Client: A tryptophan sits in the loop at the very start of my target, a nucleotidyltransferase domain-containing protein from Azospirillaceae, and my minibinder lies against it.

The target: MSWAPDHLPPVTVAARARRREAVVASLREALAHRRPAGVREVVLFGSWARGTFDGRSDIDLLVVTDDDGIAFDVRGLPDAERIDAVVIPAARLAGFLANGHTFYRTAVADGVRIYPSAPHLRGPV

The starting binder: MPERLEREIRDSGLSPENKRRLADFLAAEFRQLAELTGMSPEEVERIYLEWARRRIARLRAAQ

Predicted starting complex, target first:
Amino acid sequence: MSWAPDHLPPVTVAARARRREAVVASLREALAHRRPAGVREVVLFGSWARGTFDGRSDIDLLVVTDDDGIAFDVRGLPDAERIDAVVIPAARLAGFLANGHTFYRTAVADGVRIYPSAPHLRGPV
Amino acid sequence: MPERLEREIRDSGLSPENKRRLADFLAAEFRQLAELTGMSPEEVERIYLEWARRRIARLRAAQ
């Protein structure tokens, strides 16, 4: 039998779902306000993106930059103490994806973009 | 982590590795649920005691 816990208390499942929604919204708002220079996009990945996080999980961010040497400062962001940021220039990321790099492919495939803000969808109005 | 949760793990009959894993998991879960909900420590303890007892029973059956 796998160690992984299952049948978590319903109150825990509900609280996690609400927390995930709040964290995504808070990070989107904070990054939209900050407009970090040289950052092309920020993608939430890992357990927080999938909704499978537990009390030990870091908030994993993939930070795609325009060029080498661009820094990403997590200070002042919501939940900064839990953030684990992987910073990578767009050209280097493209190379890893083209070569089938497992980590980056998974992060992109399952990720939730939190910066820039999602394009406005004009619904049927 | 509350004393009753620690005692349940200690007296569980689980392997040392499973005791360690369960203790680490519950310590984090207790803190997270209390933080996320504002529930009293006593209420969070009750919820996780019930869960822990069932989890221990399943882990013992697999040993």

Consultant: That is target W3. The site runs along its loop into a helix bearing V11, R16 and R19, and includes a second loop around G55. Every structure and change in binding here comes from a model's prediction, with nothing measured. Each design modifies the best so far, the template.

Client: Binder R55 touches target W3, forms a salt bridge with D6 and hydrogen-bonds to the backbone of S2, W3 and A4. If I introduce R55Y, does binding go down?

Consultant: No, it is predicted to rise, so this becomes the template. Y55 lies against target W3, A4 and P5, keeping the bond to A4, and binder R58 gains one to the D6 backbone. A ring probably suits this nonpolar patch.

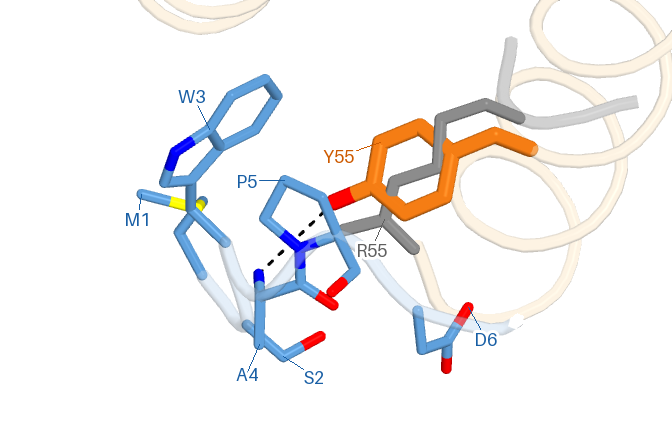
R55Y beside target W3, A4, P5 and D6, with the old side chain gray, the new one orange and target residues blue. Dashes in these pictures mark polar contacts in a single prediction; a bond that most other predictions lack is treated as absent in the text.

Client: Binder E29 pairs with target R16 and bonds to the G55 backbone, but sits near the like-charged D54. How would E29M fare?

Consultant: Likely far worse than the template. The model cannot place the binder reliably. The salt bridge and hydrogen bond presumably outweigh any repulsion, and methionine supplies neither.

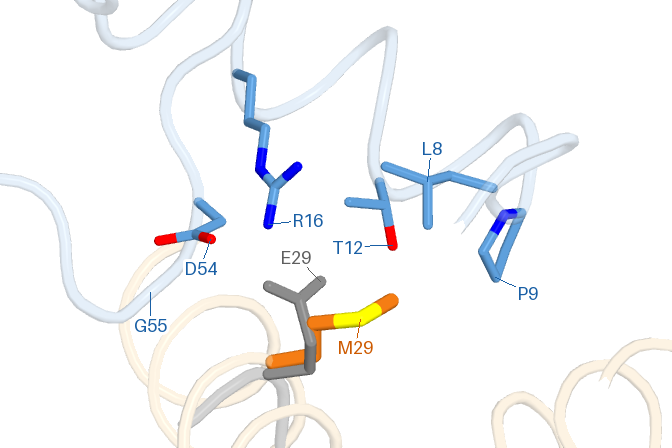
E29M overlaid on the earlier pose, near target R16, D54 and G55.

Client: Binder Q32 hydrogen-bonds to target R16 and the D54 backbone, and touches G55. Up, down or flat after Q32R?

Consultant: Sharply down in the prediction, with no trustworthy binding arrangement. Arginine would bring a positive charge beside target R16, where a compact, neutral partner seems to fit.

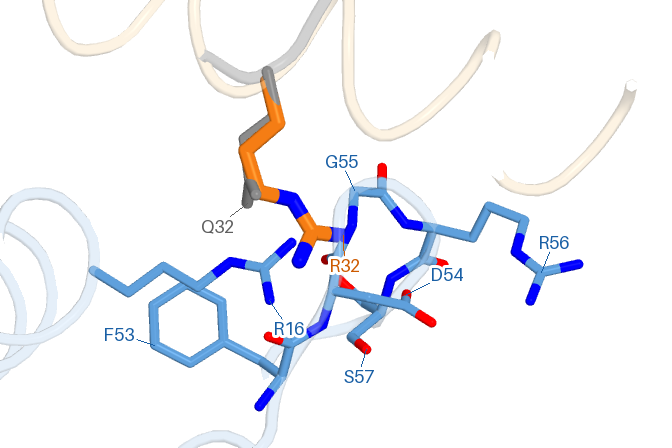
Q32R overlaid on the earlier pose, near target R16, D54 and G55.

Client: Binder I47 rests on target P9 and V11. How would binding shift with I47T?

Consultant: It would probably not shift, and the template stays. T47 keeps target P9 but loses V11, and binder R58 loses its backbone bond to D6. Apparently a smaller branched side chain suffices.

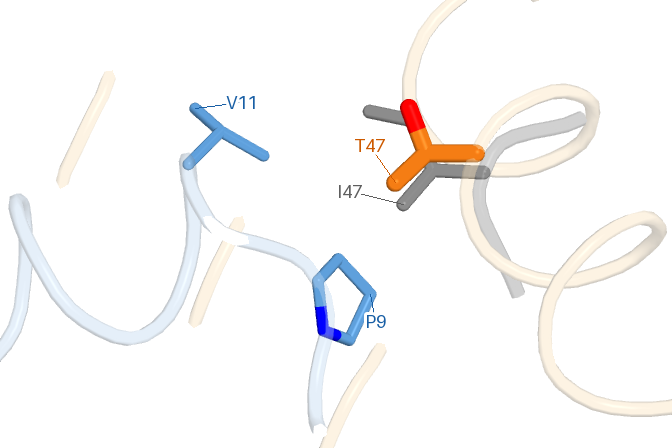
I47T beside target P9 and V11.

Client: Binder L36 lies against target A15 and R19. Does L36E lower binding?

Consultant: Yes, predicted binding drops. E36 touches only target R19, with no salt bridge. Binder Q32 also loses its bond to target R16, and binder Y55 lets go of A4. This spot probably needs nonpolar cover more than a charge.

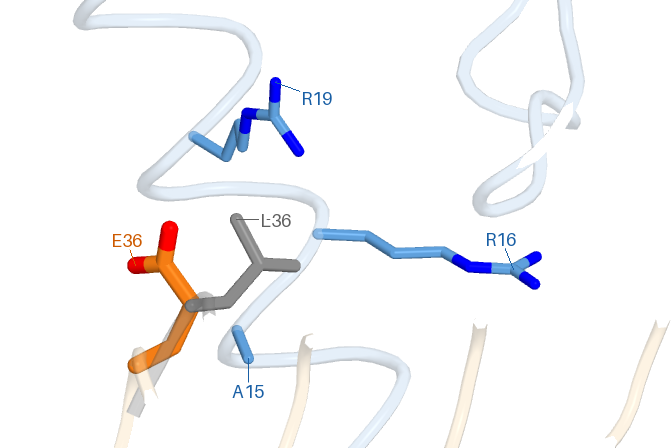
L36E beside target A15, R16 and R19.

Client: Were that same leucine, on target A15 and R19, replaced through L36F, how would the binder do?

Consultant: Likely better, and it becomes the template. F36 keeps both contacts and adds target R16 and F53. Binder E35 gains a salt bridge to target R19, though it also nears the acidic D79. The broad ring seems to fill the space along the arginine stems more completely.

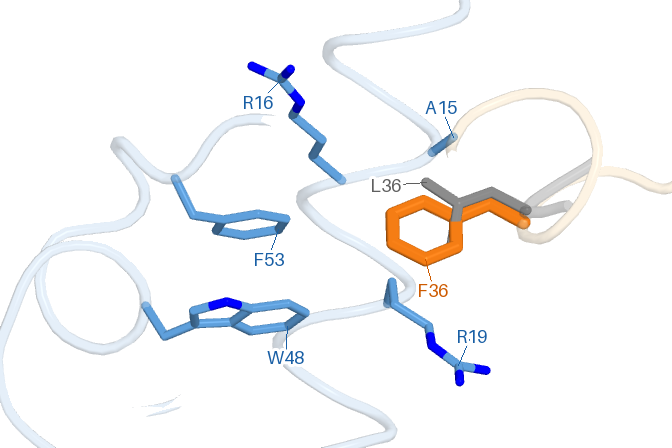
L36F among target A15, R16, R19 and F53.

Client: Binder L22 touches target W3. Up, down or flat for L22Q?

Consultant: Far down, by the model, which finds no convincing docked position. A polar amide may be a poor neighbor for the tryptophan, and may also disturb the binder's own core.

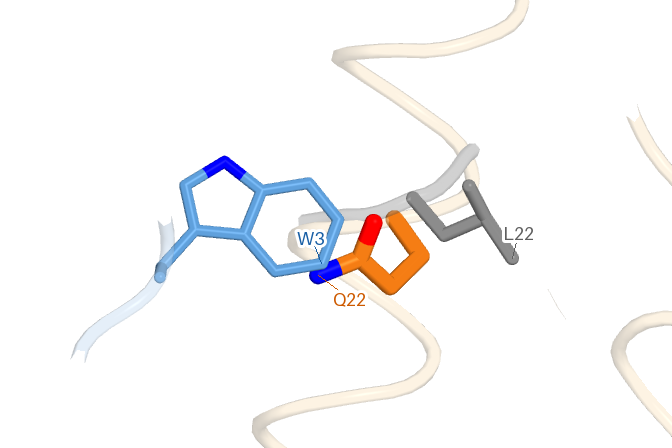
L22Q overlaid on the earlier pose, beside target W3.

Client: Back to binder I47, on target P9 and V11. What would I47P do to binding?

Consultant: It would probably weaken greatly, and the complex becomes uncertain. Since threonine is tolerated, the likely trouble is proline disrupting the binder's third helix.

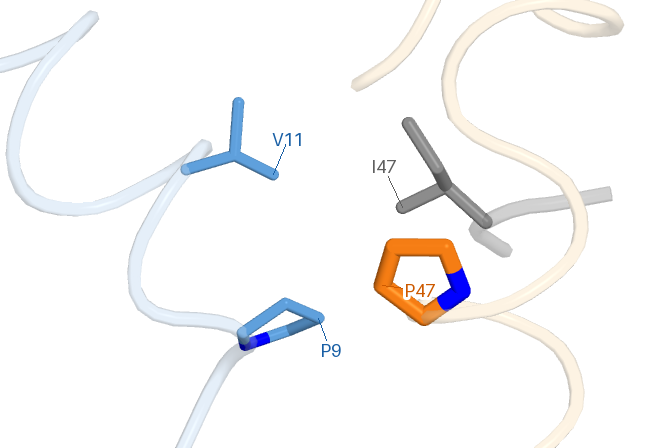
I47P beside target P9 and V11.

Client: Binder A28 touches target G55 and R56, binder E35 pairs with R19 and R82, and binder L59 grazes M1 and W3. If I introduce A28S/E35Y/L59I, does binding fall?

Consultant: Yes, steeply in the prediction. S28 just brushes target D54, Y35 trades its salt bridges for contact with G55, and I59 has no lasting partner. Binder E29 and Q32 lose their backbone bonds too. The lost salt bridges may matter, but no single replacement can be blamed.

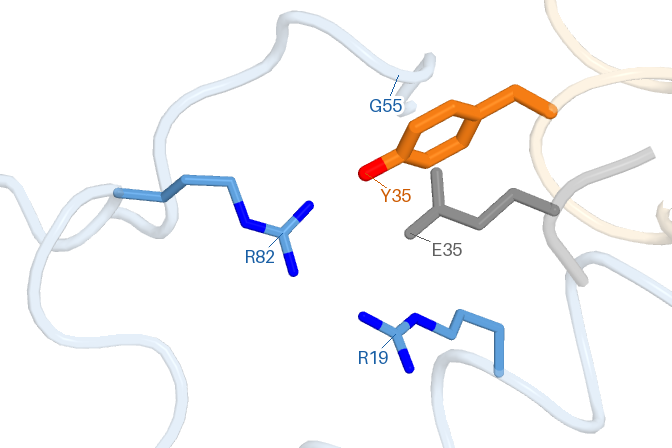
E35Y with target R19, G55 and R82.

Client: Binder L33 contacts target V11. How would a binder carrying L33Y compare?

Consultant: Likely much worse, with no dependable placement on the target. My inference is that tyrosine is too bulky or too polar for the space against the target's helix.

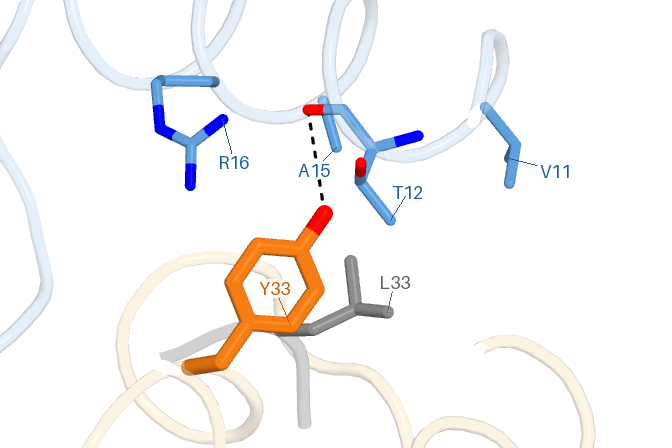
L33Y near target V11, T12, A15 and R16.

Client: Binder R21 leans on target W3. Up, down or flat with R21M?

Consultant: Flat, as modelled, so the template is unchanged. M21 also leans on the tryptophan, suggesting that the contact needs a long side chain more than a charge.

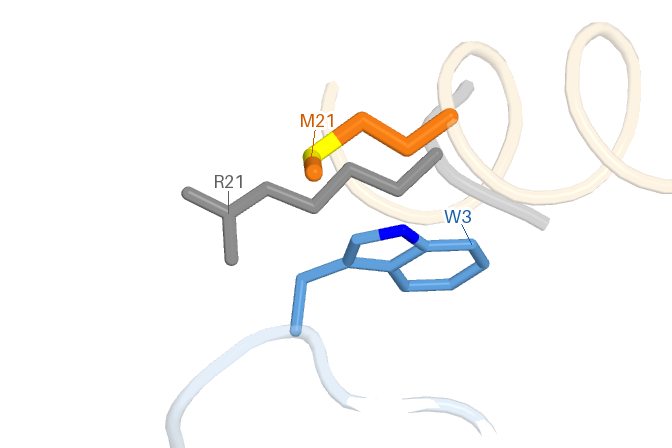
R21M beside target W3.

Client: Binder R58 makes a salt bridge and a backbone hydrogen bond with target D6, and touches H7. How would binding respond to R58H?

Consultant: It would probably weaken a great deal. H58 holds no consistent contact, binder W51 loses its bond to target D6, and binder F25 leaves L8, although binder Y55 gains a bond to the W3 backbone. Histidine, shorter and mostly neutral, presumably cannot hold the aspartate.

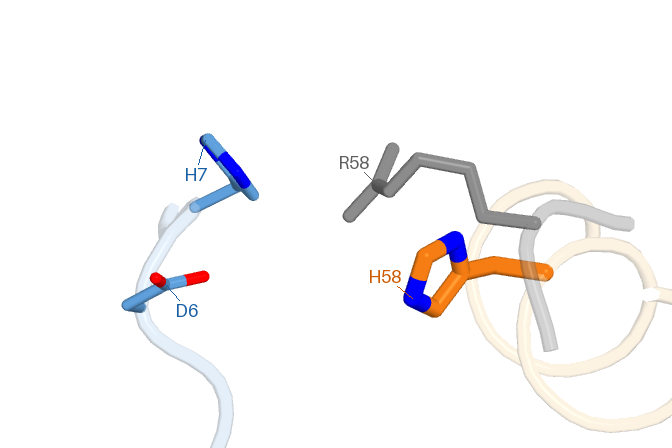
R58H near target D6 and H7.

Client: Binder Q32 again, bonded to target R16 and D54. Does binding go down with Q32W?

Consultant: Yes, it is expected to drop. W32 touches target A15, R16, R19 and G55, but both hydrogen bonds vanish. Binder L33 loses target V11, and binder E35 its salt bridge to R19. As with arginine, a larger side chain seems a poor trade for glutamine's bonds.

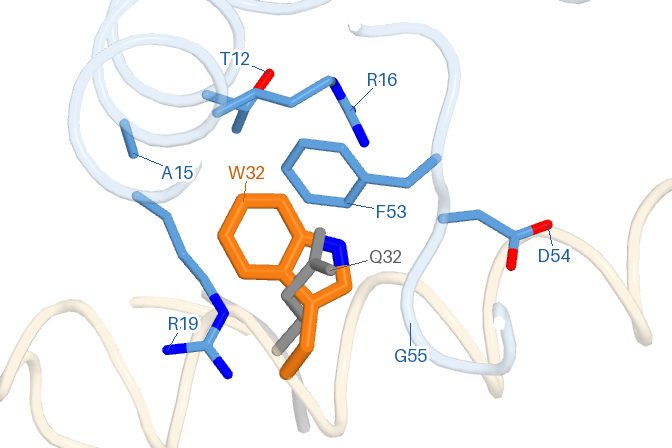
Q32W among target A15, R16, R19 and G55.

Client: Binder Y55 now rests on target W3 and P5. How would Y55M fare?

Consultant: Likely far worse. M55 finds no stable contact, and across the interface binder L33, E35 and F36 lose hold of target V11, R19 and R16, respectively. Being nonpolar seems insufficient here: methionine lacks both tyrosine's flat ring and arginine's polar tip.

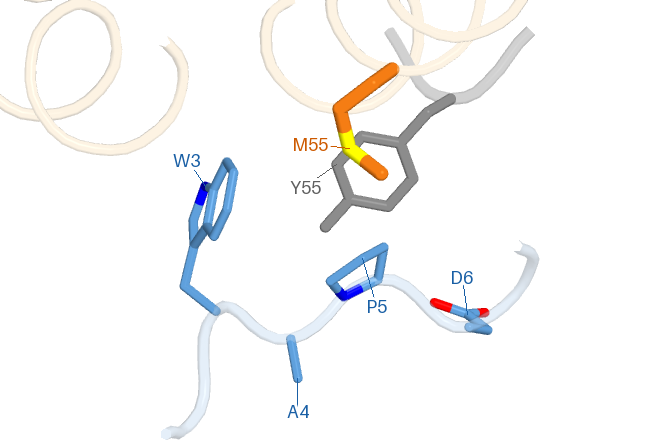
Y55M near target W3, A4, P5 and D6.

Client: Binder F25 covers target W3, P5 and L8, and binder A28 meets G55 and R56. Binder W51 spans target P5, L8 and P9, bonding to the D6 and H7 backbone. Up, down or flat for F25K/A28G/W51K?

Consultant: Heavily down in the model, leaving no credible complex. Two rings on a nonpolar loop become charges, and glycine may loosen the helix, but these effects cannot be separated.

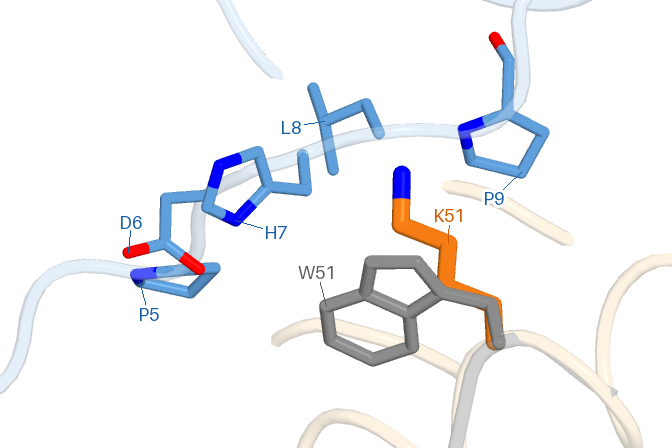
W51K overlaid on the earlier pose, along target P5 through P9.

Client: Binder M39, in a loop, only skims target V11. How would M39H shift binding?

Consultant: It would probably weaken drastically, and the binder's position becomes doubtful. So light a contact does not explain that; perhaps methionine supports the binder's own fold.

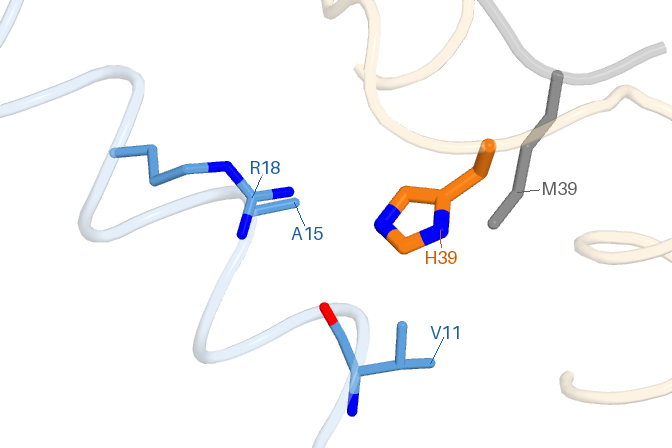
M39H near target V11, A15 and R18.

Client: Binder F25 sits on target W3, P5 and L8. If I introduce F25Y, does binding go down?

Consultant: No, it is predicted to go up, giving a new template. Y25 keeps target W3 and P5, gives up L8 and reaches D54 and R56. The hydroxyl plausibly suits that polar loop, though no hydrogen bond appears.

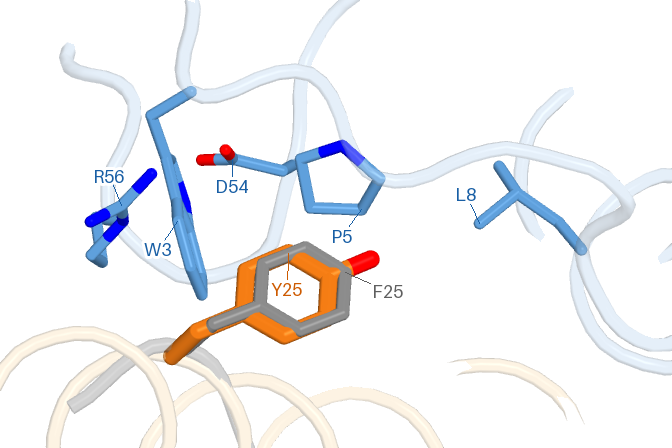
F25Y among target W3, P5, L8, D54 and R56.

Client: Binder L5, A27 and R31 make no regular contact with the target. How would L5F/A27P/R31K fare?

Consultant: Likely better, and all three are kept. The new residues have no regular target contact either, so contacts do not explain the gain. An effect on the binder's shape is possible, but none earns individual credit.

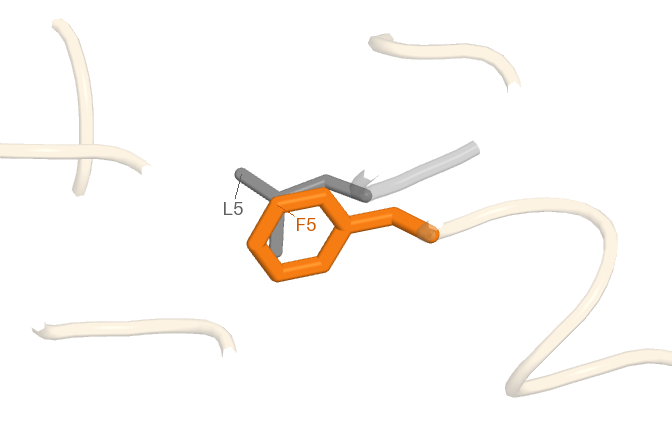
L5F, with no target residue close enough to be drawn.

Client: Which design is best overall?

Consultant: That one, carrying L5F/Y25 in the first two helices alongside the other retained changes: in full, L5F/F25Y/A27P/R31K/L36F/R55Y. It is predicted to bind far better than the start, with a confidently modelled interface.

Its sequence: MPERFEREIRDSGLSPENKRRLADYLPAEFKQLAEFTGMSPEEVERIYLEWARRYIARLRAAQ

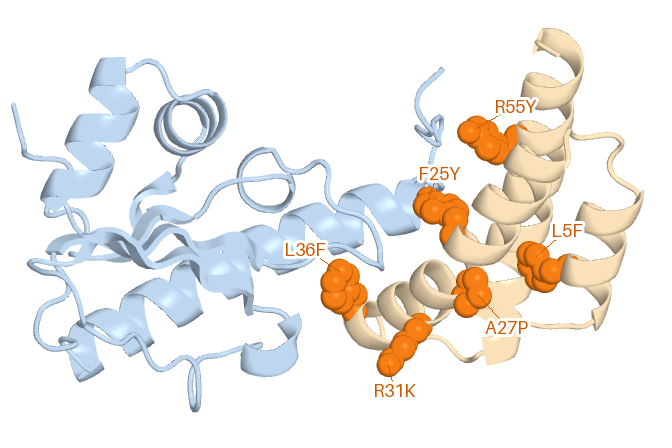
The final complex, with the target pale blue, the binder pale orange and side chains that differ from the start as orange spheres.

Client: So what does this target want from a binder?

Consultant: The predictions favor aromatic cover on the target's opening loop, from W3 to P9: tyrosines at binder positions 25 and 55, backed by leucine at 22, with W51 retained between them and the target's helix. On that helix they favor phenylalanine at binder position 36 and leucine at 33.

They also favor keeping the polar anchors: binder E29 and Q32 at target R16 and the G55 loop, binder R58 at target D6, and possibly binder E35 at target R19 and R82. Binder position 21 tolerates methionine and 47 threonine.

They argue against a negative charge at binder position 36, a polar amide at 22, bulkier residues at 32 or 33, methionine at 29 or 55, histidine at 39 or 58, and proline at 47.